Designing a minibinder against ubiquitin thioesterase OTU

The target is ubiquitin thioesterase OTU from Caryophyllales.

Target sequence: MPDFNTTQLQIIRIPGDGSCLFRAVVHGSCIIQGKPSPSKSFQKRLADELRDKVVDELIKRRKDAEWYLEDEFDRYICQMRQCHVWGGEPELLMASHVLKMSITVYMIDKKSSNLKIIAEYGQEYGRQNPICVLYHGYGHYDALKCK

Starting binder sequence: NPASEEDFEGGRLYLLYLVAQIYMRLPSPEIIERYKAAARKLLAKAKKYPKKVALILEKALEMVKEAGDDEAGQRKTVDYLTEMADSDIALLPQ

Predicted complex (target, then binder):
Amino acid sequence: MPDFNTTQLQIIRIPGDGSCLFRAVVHGSCIIQGKPSPSKSFQKRLADELRDKVVDELIKRRKDAEWYLEDEFDRYICQMRQCHVWGGEPELLMASHVLKMSITVYMIDKKSSNLKIIAEYGQEYGRQNPICVLYHGYGHYDALKCK
Amino acid sequence: NPASEEDFEGGRLYLLYLVAQIYMRLPSPEIIERYKAAARKLLAKAKKYPKKVALILEKALEMVKEAGDDEAGQRKTVDYLTEMADSDIALLPQ
């Protein structure tokens, strides 16, 4: 996996709505696949599509995820289909399975301003060219573009 | 430094990542159920002591990676987590 530093990394700002995790992931997917950056409206459609597939994947993998969710499973998946509901760790893991791509999550170290990796998903799908997202520590995600 | 528990919201994503990494390496149903019980207790304690729980889970992840397919090593990892989940982790050294 290539090393990153903040001077060579581009943050792509994502709207701070309930879809930001899914928006950031689909934007990163387009980058990795060599596709054009999606317009905001196309990004929203791709994000809604990914959200539904992620919920379907949660249902498929219920035994692996249900035990640490902060709600009853059926209520959790019903709520997660709604576009205003913020995603988290279970949705990142499922997104890696849906896309069959690795996802690397960064966070800014407040004291050094350097980026650090705080999570990696889907490494069985290849460790090269992961989808990169920036987590801000309060549920918001931005996309990251290397190089 | 005792004041370093400051950034818990970012810490929950990391904690759940560690929990999932350990879970994926435990193939036995009996060991998995013991693990789930310990992990739930540790995640509850993480509301107050997220850094200490992260250190516990990091050590457990190292242990289970070293164990590989060795069931004795997997069981030892879950024994460690059970002990930590039942202890007063506020008193543990950094």

All structures and binding changes described here are computational predictions, not experimental observations.

1. In the binder, Arg12 on helix 1 forms a salt bridge with target Glu70, and Tyr35 on helix 2 rests against target Trp67. What does Arg12Phe+Tyr35Ile do? Result: Predicted affinity is much lower, and no reliable binding arrangement emerges. Phenylalanine suits an acidic neighbor poorly and isoleucine offers no ring to Trp67, but either replacement could be responsible. The starting design remains the current lead.

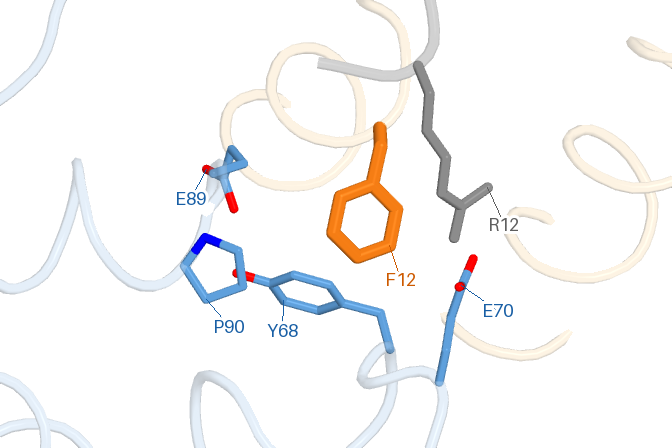
Arg12Phe overlaid on the earlier pose near target Tyr68, Glu70 and Glu89, with the old side chain gray, the new one orange and target residues blue. Each close-up shows one of several predicted models, with close polar atoms joined by dashes; some don't hold up in repeat predictions, and the text doesn't count them.

2. Binder Tyr23 hydrogen-bonds to target Asp64 and touches Trp67, while binder Arg40 lies against Trp67 and bonds to its backbone. How does Tyr23Arg+Arg40Asp fare? Result: The candidate cannot be placed with confidence, and predicted affinity is far lower. Disturbing two neighbors of Trp67 at once may undo the packing around its ring.

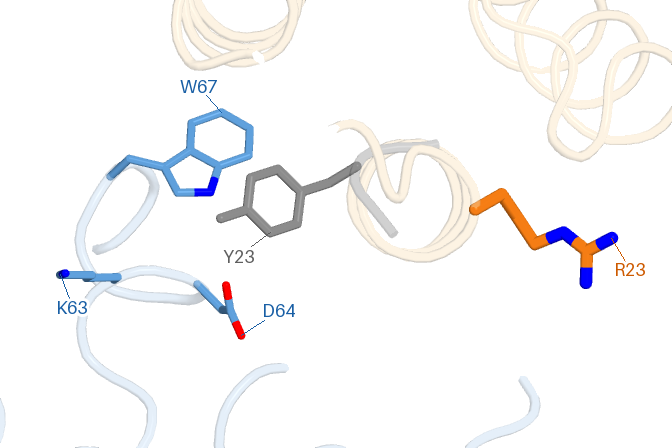
Tyr23Arg overlaid on the earlier pose, beside target Lys63, Asp64 and Trp67.

3. What follows from Tyr14Phe+Lys36His, given that binder Tyr14 contacts target Ile118 and binder Lys36 contacts target Trp67? Result: Predicted affinity is sharply lower, with no dependable model of the complex. Histidine may cover the tryptophan less well than lysine's long chain, though the loss of the Tyr14 hydroxyl could also matter.

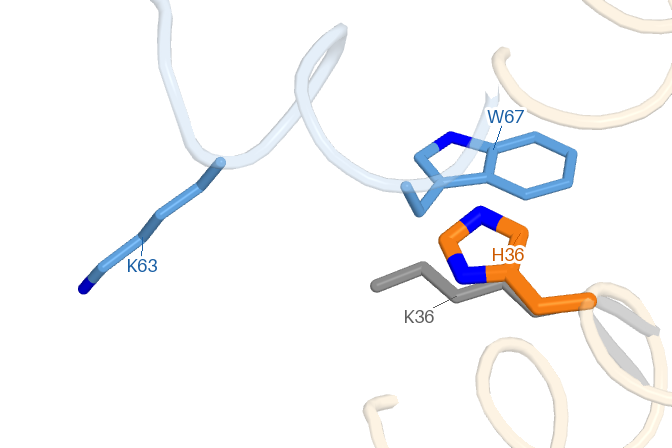
Lys36His overlaid on the earlier pose, near target Lys63 and Trp67.

4. Gly10, in a binder loop, only grazes target Met107 and Tyr135, and binder Lys36 lies along Trp67. What is the effect of Gly10Arg+Lys36Leu? Result: Predicted affinity is much lower, and the binder's position is uncertain. Arginine may not fit where glycine sat, or leucine may be a poor substitute for lysine.

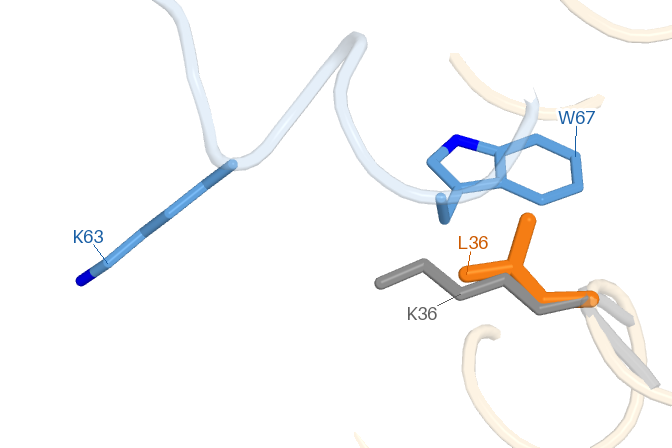
Lys36Leu overlaid on the earlier pose, next to target Lys63 and Trp67.

5. What happens with Tyr23Asp alone, at the binder position that meets target Asp64 and Trp67? Result: Predicted affinity is lower. The binder shifts, and Asp23 hardly reaches Asp64 and loses Trp67. Binder Tyr17 gains a hydrogen bond to target Glu120, while binder Leu13 trades target Tyr141 for Glu89. Removing the ring and setting one acid near another probably explains the decline.

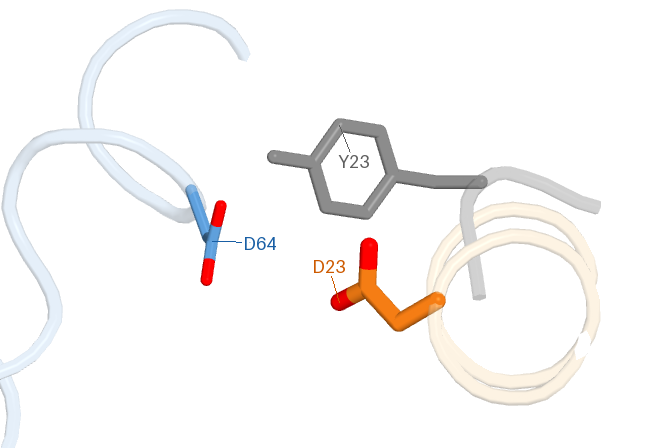
Tyr23Asp near target Asp64, with the old binder overlaid on the new pose.

6. Binder Tyr17, on helix 1, sits against the target strand carrying Ala119, Glu120 and Tyr121. How does Tyr17Arg compare? Result: This replacement leaves predicted affinity far lower and yields no trustworthy pose. Despite the nearby glutamate, the site seems to need a hydrophobic surface more than a positive charge.

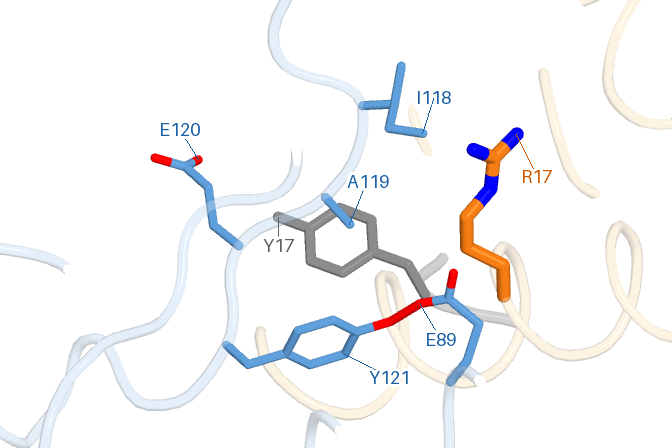
Tyr17Arg with target Glu89 and Ile118 through Tyr121.

7. Binder Val19 and Tyr35 both touch target Trp67. What comes of Val19Phe+Tyr35Leu? Result: Predicted affinity is much lower, and the complex is not modelled reliably. A ring at position 19 may crowd the tryptophan, or the ring at 35 may be missed, and this candidate cannot separate the two.

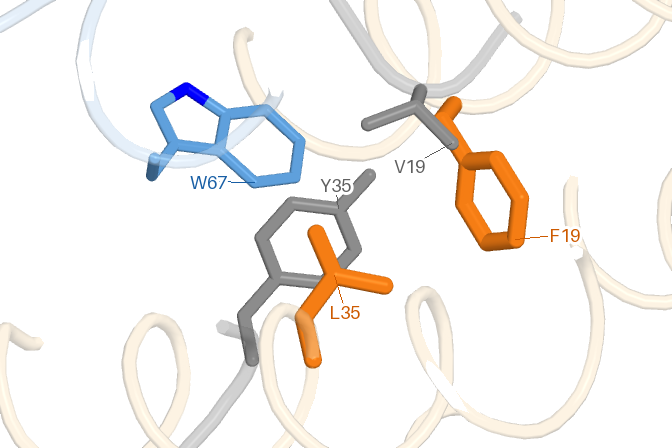
Val19Phe+Tyr35Leu around target Trp67.

8. What does Arg12Ser do at the binder position that forms the salt bridge with target Glu70? Result: Predicted affinity is higher, and this candidate becomes the current lead. Ser12 has no lasting contact with the target, and binder Leu13 exchanges target Tyr141 for Glu89. The contacts do not explain the gain, but the salt bridge appears dispensable here.

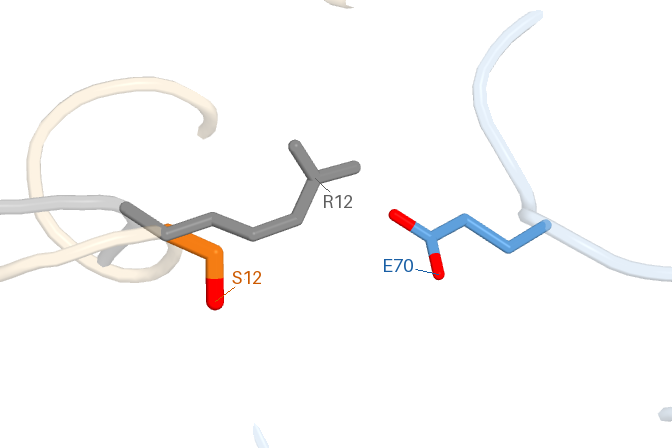
Arg12Ser beside target Glu70.

9. With Ser12 in place, how does Tyr17Gln fare at the binder's contact with the strand around target Ala119 and Tyr121? Result: No convincing pose is found, and predicted affinity is far lower. Glutamine is neutral, yet it fares as arginine did, suggesting that polar side chains in general suit this site poorly.

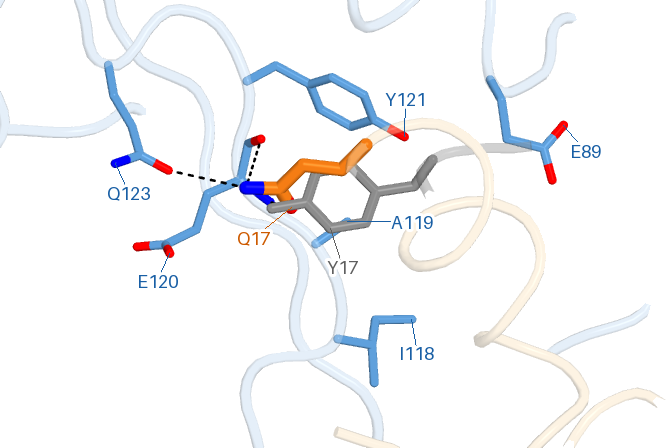
Tyr17Gln with target Glu89, Ile118 through Tyr121, and Gln123.

10. Binder Ser12 makes no stable contact, and binder Leu13 touches target Glu89 and Tyr135. What is the outcome of Ser12Arg+Leu13Glu? Result: The pair gives higher predicted affinity and becomes the current lead. In a shifted pose, Arg12 regains the Glu70 salt bridge and bonds to the backbone of target Tyr68. Glu13 lies against target Gly88 and Tyr135 and hydrogen-bonds to the Glu89 backbone. Binder Gly10 also bonds to Tyr135 through its backbone, and binder Tyr14 reaches target Met107. Since this candidate differs from the start only by Leu13Glu, the glutamate accounts for the net gain, probably by making a backbone bond that leucine's side chain cannot.

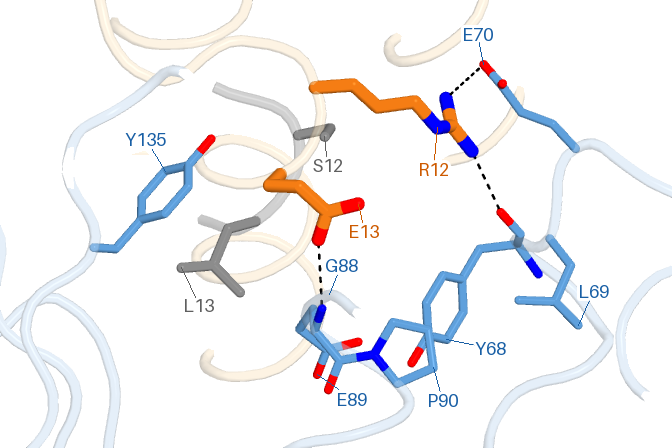
Ser12Arg+Leu13Glu with target Tyr68, Glu70, Gly88, Glu89 and Tyr135.

11. Glu6, in a binder loop, has no persistent target contact, while Ala20 on helix 1 touches target Glu89. What does Glu6Ala+Ala20Arg bring? Result: Predicted affinity is much lower. Ala6 stays clear of the target, and Arg20 forms a salt bridge with Glu89, bonds to target Tyr68 and touches Leu93. However, binder Tyr14, Gln21 and Tyr35 lose their links to target Met107, Glu120 and Trp67, respectively. Fitting arginine among these particular neighbors may strain the interface, although Glu6Ala could contribute.

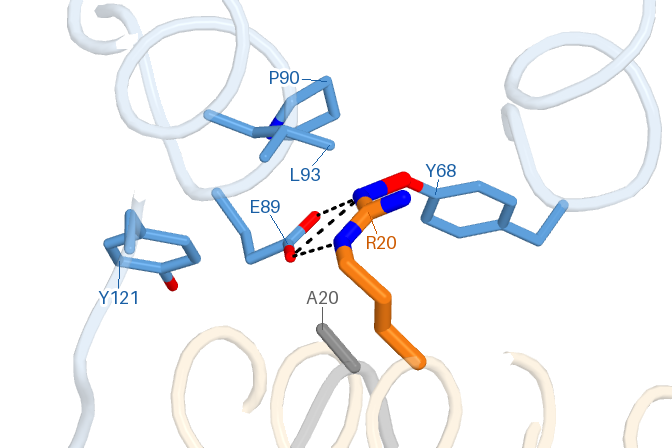
Ala20Arg among target Tyr68, Glu89, Leu93 and Tyr121.

12. In the current lead, binder Tyr17 nestles among target Glu89, Leu92, Val105, Ile118, Ala119 and Tyr121 and hydrogen-bonds to Tyr141. What does Tyr17Phe change? Result: Predicted affinity is essentially unchanged, so the lead keeps Tyr17. Phenylalanine fills the same pocket and touches target Tyr135 and Tyr141, while binder Tyr14 loses Met107. Hydrophobic packing appears to matter more than the hydroxyl.

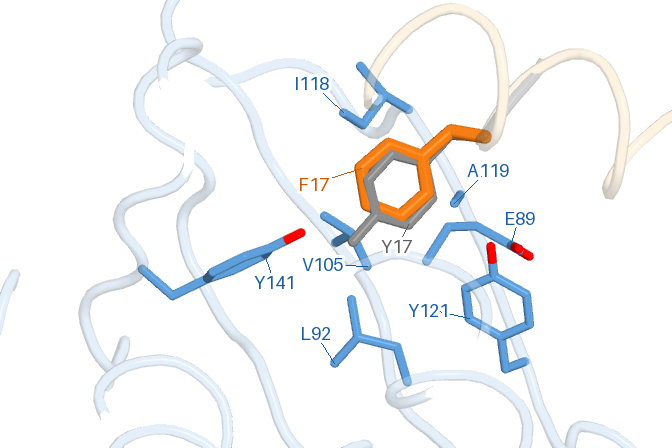
Tyr17Phe among target Glu89, Leu92, Val105, Ile118, Tyr121 and Tyr141.

13. Binder Tyr17 occupies that pocket, and binder Ala20 touches target Glu89 one helical turn away. How does Tyr17Leu+Ala20Arg perform? Result: Predicted affinity is higher, making this the current lead. Leu17 keeps target Glu89, Ile118, Ala119 and Tyr121 but no longer reaches Leu92, Val105 or Tyr141. Arg20 forms a salt bridge with Glu89, bonds to target Tyr68 and the Asp64 backbone, and lies against Leu93 and Tyr121. Binder Glu9 gains a backbone-to-backbone bond with target Tyr138. Comparison with candidate 11 suggests that the smaller leucine makes room for arginine, though neither replacement is tested alone.

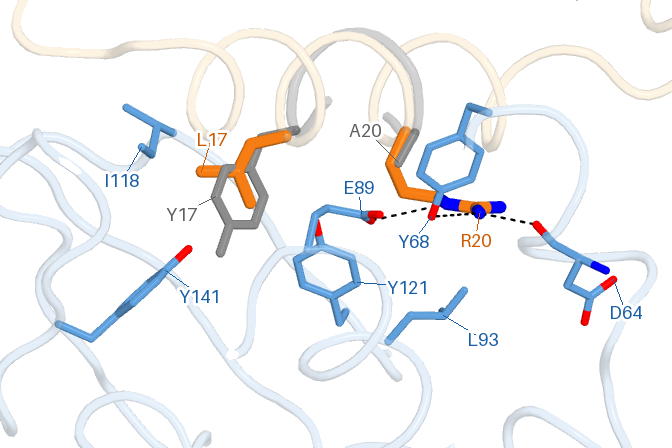
Tyr17Leu+Ala20Arg with target Asp64, Tyr68, Glu89, Leu93, Ile118 and Tyr121.

14. Binder Leu17 contacts target Glu89, Ile118, Ala119 and Tyr121, and binder Lys36 contacts Trp67. What results from Leu17Met+Lys36Tyr? Result: Predicted affinity is lower, and neither replacement is kept. Met17 extends to target Val105, Tyr135 and Tyr141 but leaves Tyr121, while Tyr36 still touches Trp67. Binder Glu9 loses its bond to Tyr138, and binder Glu13 loses one to Tyr141. The longer methionine may unsettle these bonds, but Lys36Tyr could share the blame.

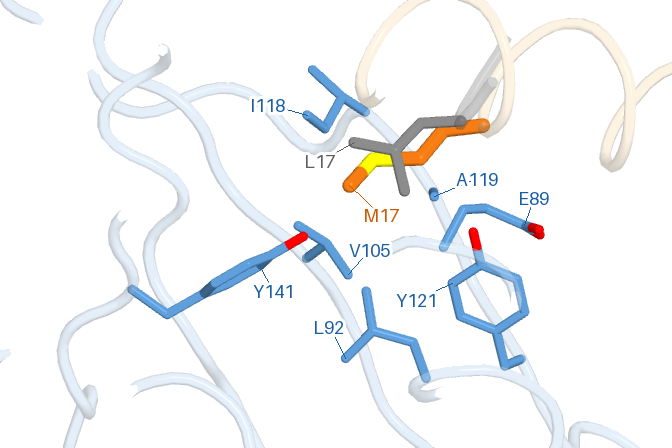
Leu17Met among target Glu89, Val105, Ile118, Ala119, Tyr121 and Tyr141.

15. Binder Leu17 sits beside target Ile118 and Tyr121, whereas binder Arg25 on helix 1 has no regular target partner. What about Leu17Tyr+Arg25Lys? Result: The candidate has lower predicted affinity and is set aside. Lys25 makes no lasting contact. Tyr17 refills the pocket and bonds to target Tyr141, but binder Glu9 leaves Tyr138 and binder Glu13 stops packing against Glu89. As in candidate 11, Tyr17 and Arg20 may compete for space, although an effect of Arg25Lys is not excluded.

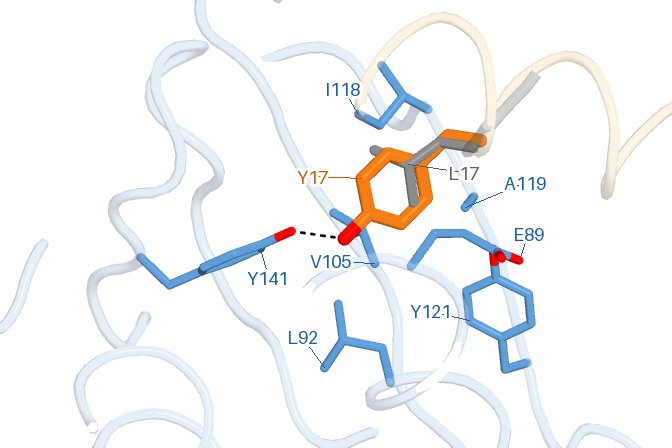
Leu17Tyr among target Glu89, Leu92, Val105, Ile118, Tyr121 and Tyr141.

Candidate 13 is the best design overall. It carries Leu13Glu+Tyr17Leu+Ala20Arg, with a confidently modelled interface and much higher predicted affinity than the start.

Final binder sequence: NPASEEDFEGGREYLLLLVRQIYMRLPSPEIIERYKAAARKLLAKAKKYPKKVALILEKALEMVKEAGDDEAGQRKTVDYLTEMADSDIALLPQ

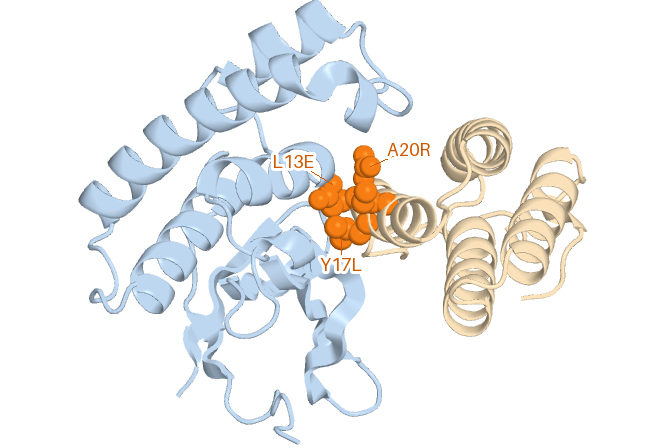
The final complex, with the target pale blue, the binder pale orange and side chains that differ from the start shown as orange spheres.

The predictions favor a binder whose helix 1 surrounds target Glu89, with glutamate at position 13 bonding to its backbone and arginine at 20 pairing with its charge. Position 17 calls for a hydrophobic side chain against target Ile118, Ala119 and Tyr121. Tyrosine and phenylalanine serve about equally beside Ala20, while leucine appears the best of those tried beside Arg20. Binder Arg12 pairs with target Glu70, though that bridge is not needed in every setting, and binder Glu9 and Gly10 add backbone bonds to target Tyr138 and Tyr135.

Around target Trp67, the predictions favor keeping binder Val19, Tyr23, Lys36 and Arg40, along with nearby Tyr35. Every candidate altering these has lower predicted affinity, although only position 23 is changed alone. They argue against arginine or glutamine at 17, aspartate at 23 and, more tentatively, tyrosine at 17 combined with arginine at 20.